Mutating a minibinder against ZapA

The binder covered a mostly helical surface of the cell division protein ZapA, from a Hyphomicrobiaceae bacterium. Along it, a hydrophobic strip led to a tryptophan surrounded by charged side chains.

Target sequence: MIFRSMGQVSVTLNSRSYRLACEDGEEARLVELATHVKERVDALTTEFGQVGDERLLLMAALLIADELWDTREALEVQIEEATEMLRQLTEPDAPASEDDKSSGEAAKTA

Starting binder, 64 residues: YRRQIYRLLDRLEELGKRSPEARAVFEASYRVMAGSEGDPNPKFDAFMVRLLARAVAYFERQLA

Predicted complex (target, then binder):
């Protein structure tokens, strides 16, 4: 049996400690993840009081999912913009934006 | 608030028929509400309305 070193991280959420096992080298990542969860649990506890440990964790999970969806959509927009930019660089269509390079804005000042 | 929450949960349940992620959010949210038979809390209810409305809007965009 190969010695398998198991890391452990203790996380305190709403005054309750949770001990989490992880592989060696993953401790810093797990601490960072737990810190994100703790921040949300602490904020929810401040806002709503002690509504129950499981409920607070579920609410924190929903908040994290909400942030994930915002991040996904922002990333999709950035990917679409980059893809459009590459397409315009490789196709003989009209320039990408007339507002950036044309005198179209001079018309609105006249 | 509570009527709005349950209307949003109904919509999220419908979206969950088309999306496993939406189904998971519905189940988690339903469990949060099931634990709320205690004192009425308008701040909590308003929070849940906002959170569920954002979730429904997200999945409607994803599934449109």
């Amino acid at each position: 049996m190969i010695f398998r070193s198991m890391g452990q991280v203790s996380v305190t959420l709403n005054s309750r400690s949770y001990r989490l096992a992880c592989e060696d080298g993953e401790e810093a990542r797990l601490v960072e993840l737990a810190t994100h969860v703790k921040e949300r649990v602490d904020a929810l506890t401040t806002e709503f009081g002690q509504v129950g440990d499981e409920r607070l964790l579920l609410m924190a999970a929903l908040l994290i999912a909400d942030e994930l969806w915002d991040t996904r959509e922002a990333l999709e927009v950035q990917i679409e913009e980059a893809t459009e930019m590459l397409r315009q660089l490789t196709e003989p269509d009209a320039p990408a934006s007339e507002d950036d390079k044309s005198s179209g804005e001079a018309a609105k000042t006249a | 608030y509570r009527r709005q929450i349950y209307r949003l949960l109904d919509r999220l349940e419908e979206l969950g028929k088309r999306s496993p992620e939406a189904r998971a959010v519905f189940e988690a949210s339903y469990r949060v509400m099931a634990g709320s038979e205690g004192d009425p809390n308008p701040k909590f209810d308003a929070f849940m309305v906002r959170l569920l409305a954002r979730a429904v809007a997200y999945f409607e965009r994803q599934l449109a």

All structures and outcomes here were computer predictions, and none was confirmed at the bench. Each variant was made from, and compared with, the best design so far, called the incumbent. Mutations always refer to the binder.

Variant 1. F47Y+Q62E was a far better predicted binder than the starting design and became the incumbent. In helix 3, F47 had rested against target L44, F48, M59 and L63, while tyrosine kept only F48 and M59. Position 62 went from grazing target E76 to placing a negative charge near E73 and E76. Neither change explained the gain, though binder V32 also shifted from target M59 toward E54 and R55.

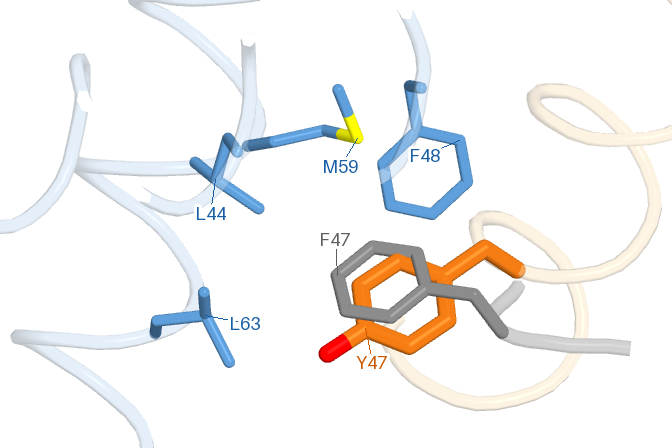
F47Y beside target L44, F48, M59 and L63, with the old side chain gray, the new one orange and target residues blue. In every panel, a dashed line is a polar contact in that particular model; the text follows the consensus of the predictions, so the two can differ.

Variant 2. F44Q+Y47L was predicted to impair binding and was dropped. Glutamine kept the phenylalanine's contacts with target R55 and M59, reached F48 and hydrogen-bonded to R55. Leucine, like the tyrosine, lay against target F48 and M59. However, binder D39 and K43 lost backbone hydrogen bonds with the target, so the two rings may have helped seat this end of helix 3.

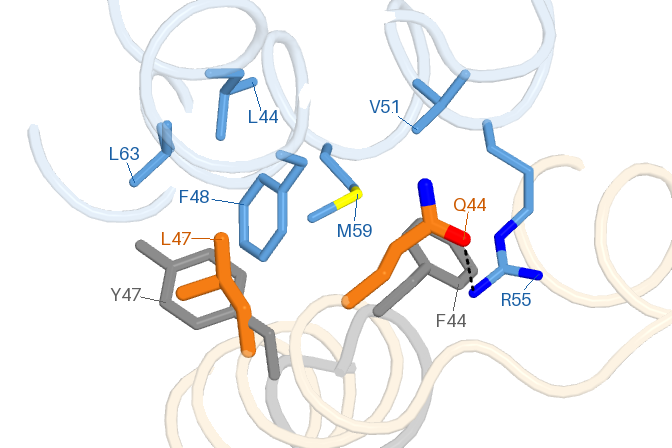
F44Q and Y47L with target L44, F48, V51, R55, M59 and L63.

Variant 3. M48L+L51F was strongly disfavored by the calculation. In the incumbent, M48 met target L58 and L62, and L51 also met L62. The variant could not be placed reliably, leaving no new contacts to interpret. A branched side chain and a bulky ring may have fitted this hydrophobic strip poorly.

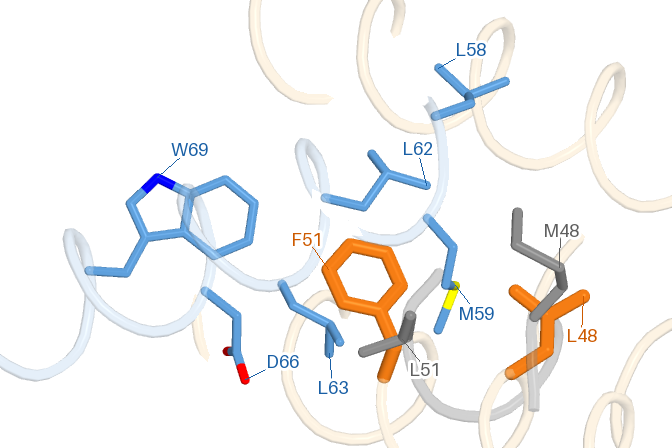
M48L and L51F with target L58, M59, L62, L63, D66 and W69.

Variant 4. P40V+E62R was expected to enhance affinity and took over as the incumbent. In the loop, valine only brushed target R55, as proline had. At position 62, arginine replaced a glutamate near target E73 and E76 and formed a salt bridge with E76, despite lying near positive R72. That charge reversal was a plausible cause, but binder S36, N41 and F44 also gained contacts, and neither mutation was tried alone.

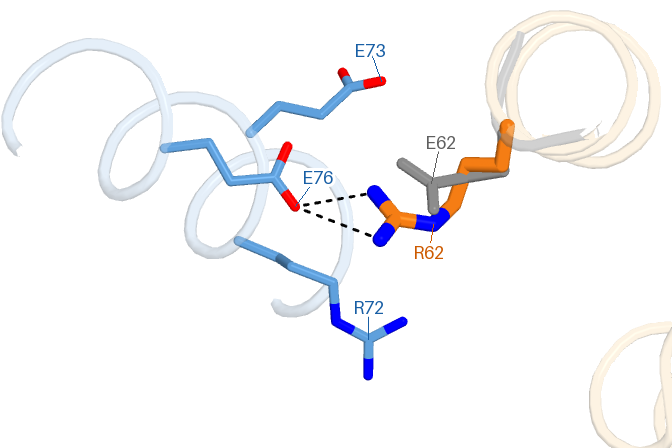
E62R with target R72, E73 and E76.

Variant 5. E21K+D39Y gave a poorer predicted binder, and the incumbent stayed. In helix 2, E21 had hydrogen-bonded to target W69 and paired with R72, whereas lysine set one positive charge beside another. Loop residue D39 had held target R55 through a salt bridge and a backbone hydrogen bond, while tyrosine merely leaned on V51 and R55. Losing acidic partners for both arginines probably accounted for the decline.

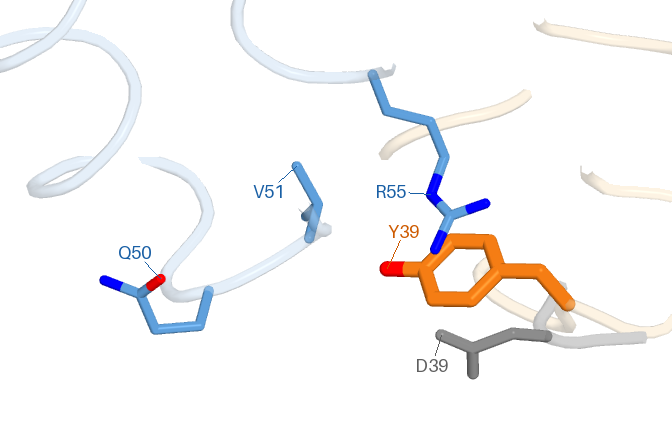
D39Y with target Q50, V51 and R55.

Variant 6. Y47F+F59H was predicted to destabilize the complex greatly and was discarded. Phenylalanine at 47 regained target L44 and L63, so touching more residues did not guarantee a better result. Histidine still met target W69, but with a smaller, more polar ring than F59. Together with variant 1, this hinted at a preference for tyrosine at 47, without isolating it.

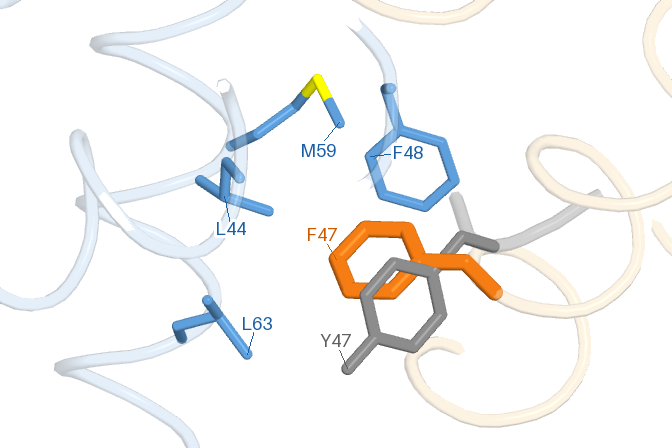
Y47F with target L44, F48, M59 and L63.

Variant 7. F59Y+R61Q was expected to reduce affinity sharply and was set aside. Tyrosine stayed against target W69 and added a hydrogen bond to it, but binder E21 and V25 lost their hold on that tryptophan. Glutamine gave up the salt bridge from R61 to target E73. The new hydroxyl may have disturbed the arrangement around W69, compounding the lost charge pair.

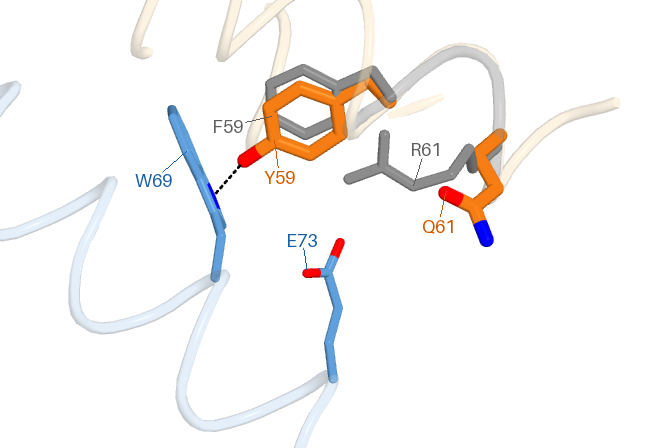
F59Y and R61Q with target W69 and E73.

Variant 8. M48S+L51F was a much poorer predicted binder and was not kept. Serine made no lasting contact where methionine had spanned target L58, M59 and L62. Phenylalanine at 51 kept target L62 but traded M59 and L63 for D66 and W69. Both changes drew hydrophobic cover away from the strip, a likely cost. Since variant 3 shared L51F, that ring alone might also have been responsible.

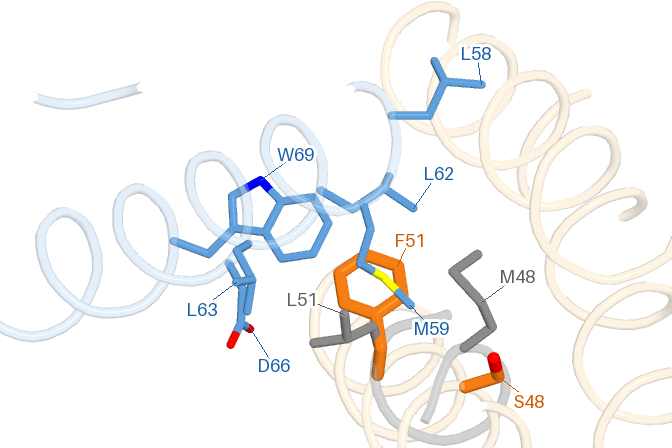
M48S and L51F with target L58, M59, L62, L63, D66 and W69.

Variant 9. The calculation heavily disfavored V32I+F44R, leaving the incumbent in place. In helix 2, isoleucine kept target L58 but exchanged E54 and R55 for M59. Arginine at 44 retained target F48 and M59 while losing V51 and R55. A positive charge probably suited this largely nonpolar site beside R55 poorly, though the larger residue at 32 could also have contributed.

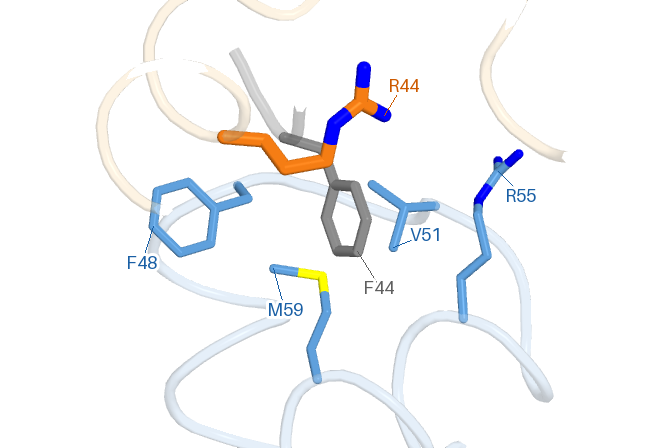
F44R with target F48, V51, R55 and M59.

Variant 10. E21D+S29D was predicted to impair binding severely and went no further. The shorter aspartate at 21 kept the salt bridge to target R72 but lost the hydrogen bond to W69. Aspartate at 29 left target L58, which serine had touched, and binder V32 lost its contacts too. Reach seemed to matter at 21, and charge was probably unwelcome beside the leucine.

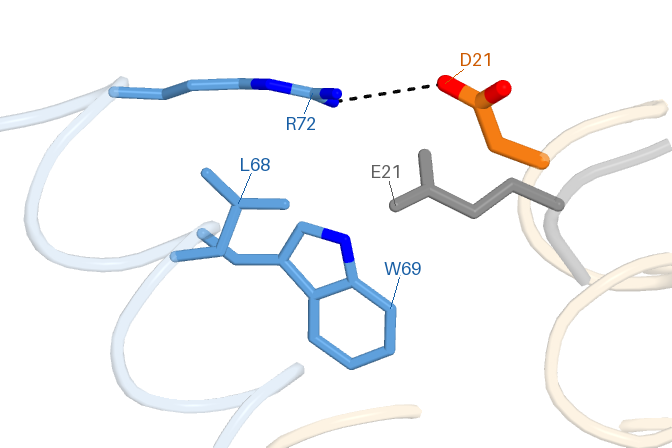
E21D with target L68, W69 and R72.

Variant 11. A55L+R61W was far poorer as a predicted binder and was rejected. A55 had sat against target W69, and R61 had paired with E73. No trustworthy binding arrangement emerged for the variant. Leucine may have needed more room than the tryptophan allowed, and W61 had no charge to offer the glutamate.

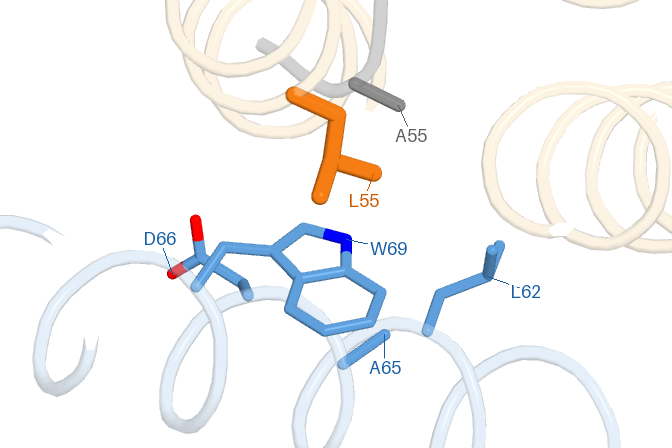
A55L with target L62, A65, D66 and W69.

Variant 12. K43M+F44Y left predicted binding essentially unchanged, so the incumbent remained. Methionine kept target F48 but gave up the lysine's salt bridge and backbone hydrogen bond to E47. Tyrosine at 44 lost target F48, kept V51, R55 and M59, and hydrogen-bonded to the R55 backbone. Either both mutations were tolerated or their effects cancelled.

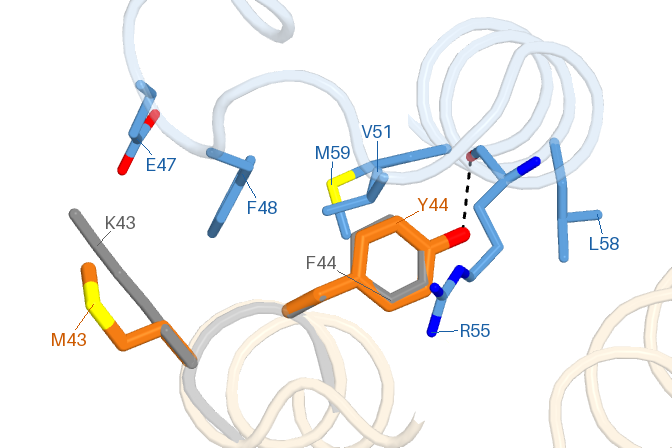
K43M and F44Y with target E47, F48, V51, R55, L58 and M59.

Variant 13. R54I+R61L was expected to reduce affinity greatly and was abandoned. R54 had formed salt bridges with target D66 and D70, and R61 with E73. The variant's placement was too uncertain to read, but hydrophobic side chains would presumably have left that acidic stretch without partners.

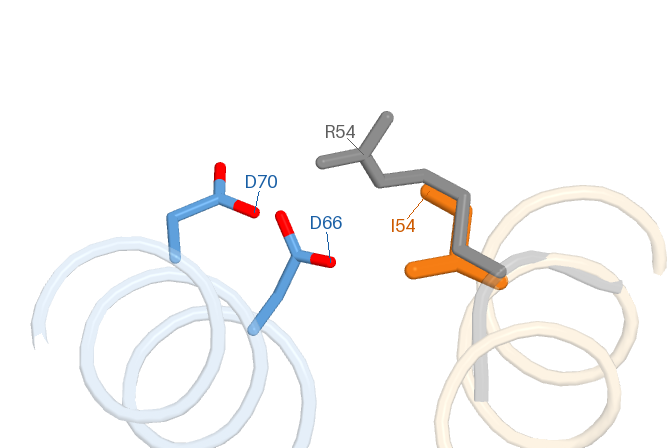
R54I with target D66 and D70, the variant laid onto the earlier design's pose.

Variant 14. With E21I+K43F, the complex was predicted to be much less stable, and the incumbent held. Isoleucine lost the glutamate's links to target W69 and R72. Phenylalanine at 43 kept target F48 but released E47. Since variant 12 had lost E47 without net harm, position 21 was the likelier cause, although binder F44 also slipped off target V51.

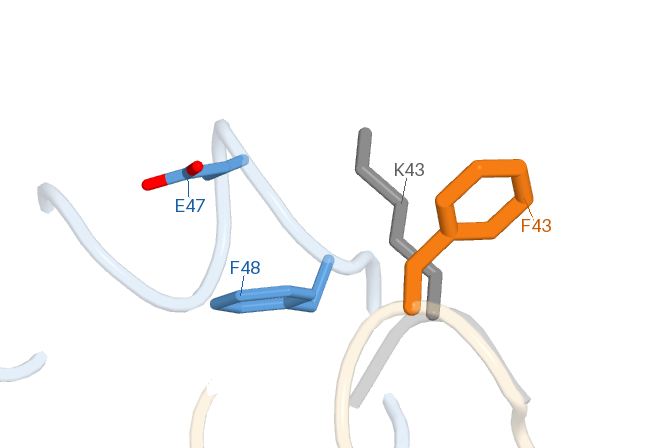
K43F with target E47 and F48.

Variant 15. L52M+Y58V was strongly disfavored by the calculation and was not carried forward. L52 had only skimmed target L62, whereas Y58 had lain against W69 and E73 and hydrogen-bonded to R72. The variant had no dependable modelled position. Valine, short and lacking a hydroxyl, probably could not replace that tyrosine.

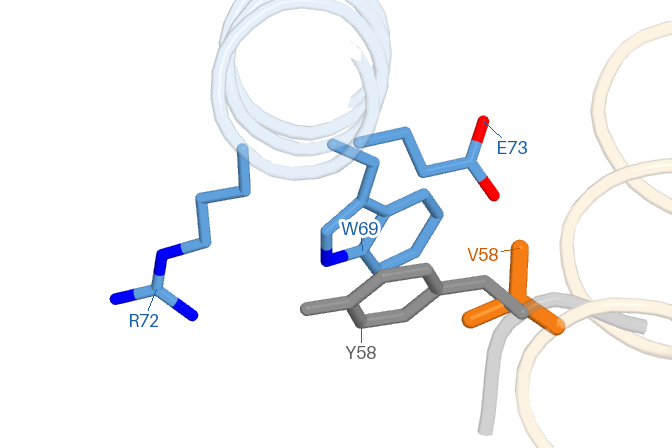
Y58V with target W69, R72 and E73.

Variant 16. A28I+V32I was predicted to impair binding substantially and was passed over. Isoleucine at 28 pressed against target L58 and L62, where alanine had hardly reached L58. Isoleucine at 32 traded target E54 and R55 for M59 and L62. Meanwhile, binder S29 left target L58 and D39 lost its backbone hydrogen bond to R55, as in variant 9. Added bulk on helix 2 may have shifted the binder.

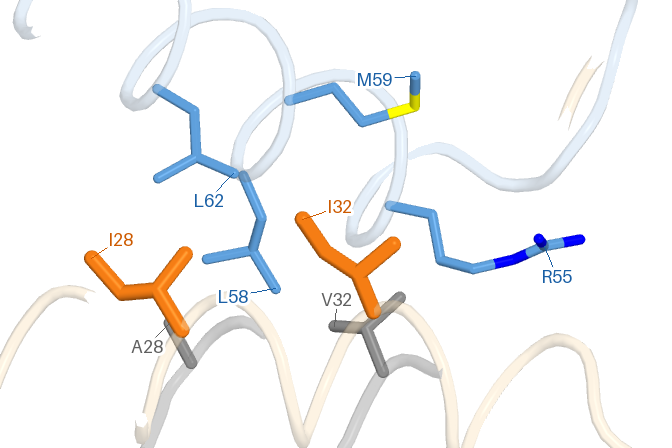
A28I and V32I with target R55, L58, M59 and L62, the old binder laid onto the new pose.

Variant 17. F44L+F59R made a far poorer predicted binder and was not adopted. Leucine touched the same target residues as F44, but binder S36 and D39 lost target R55, which paired with binder D45 instead. Arginine at 59 still lay against target W69 but brought positive charge near R72. Repulsion there, or the loss of either aromatic ring, could have explained the result.

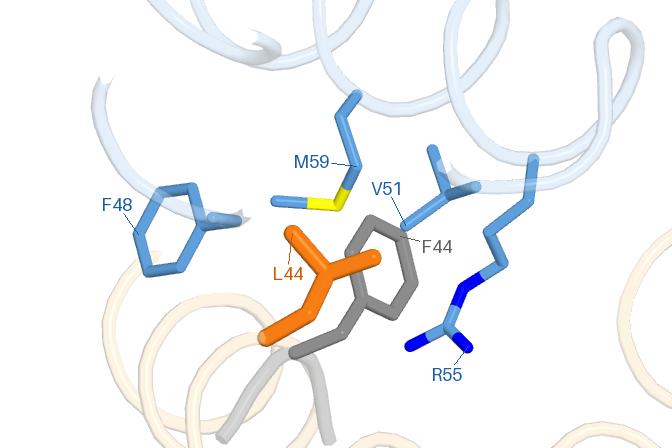
F44L with target F48, V51, R55 and M59.

The best design overall was variant 4, carrying P40V+F47Y+Q62R relative to the start. It was a far better predicted binder than the starting design, with a confidently modelled interface.

Final binder: YRRQIYRLLDRLEELGKRSPEARAVFEASYRVMAGSEGDVNPKFDAYMVRLLARAVAYFERRLA

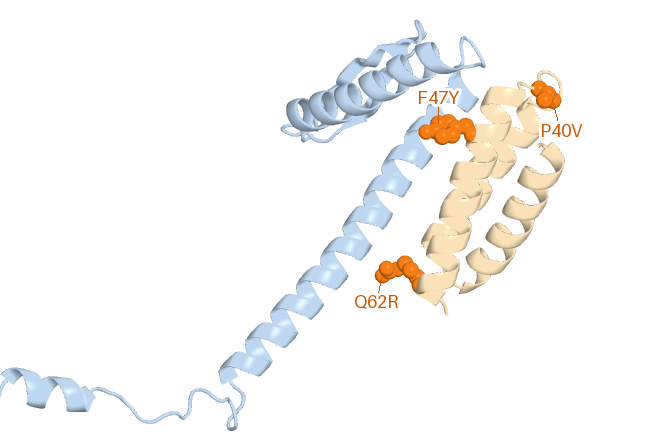
The whole final complex, with the target pale blue, the binder pale orange and side chains that differ from the start as orange spheres.

Because mutations came in pairs, preferences at single positions remained inferences. Over the target's hydrophobic strip of F48, L58, M59, L62 and L63, the predictions favored an aromatic residue at binder position 44, tyrosine at 47, methionine at 48 and leucine at 51. Around target W69, they favored a small A55 with aromatic Y58 and F59.

They also favored complementary charges: binder E21 for target R72, D39 for R55, and arginines at 54, 61 and 62 for D66, D70, E73 and E76. The salt bridge from binder K43 looked more dispensable. The changes to avoid, by these predictions, were extra bulk at binder positions 28, 32, 51 and 55, charge at 29, 44 or 59, and loss of the other charge pairs, even in exchange for new hydrophobic contacts.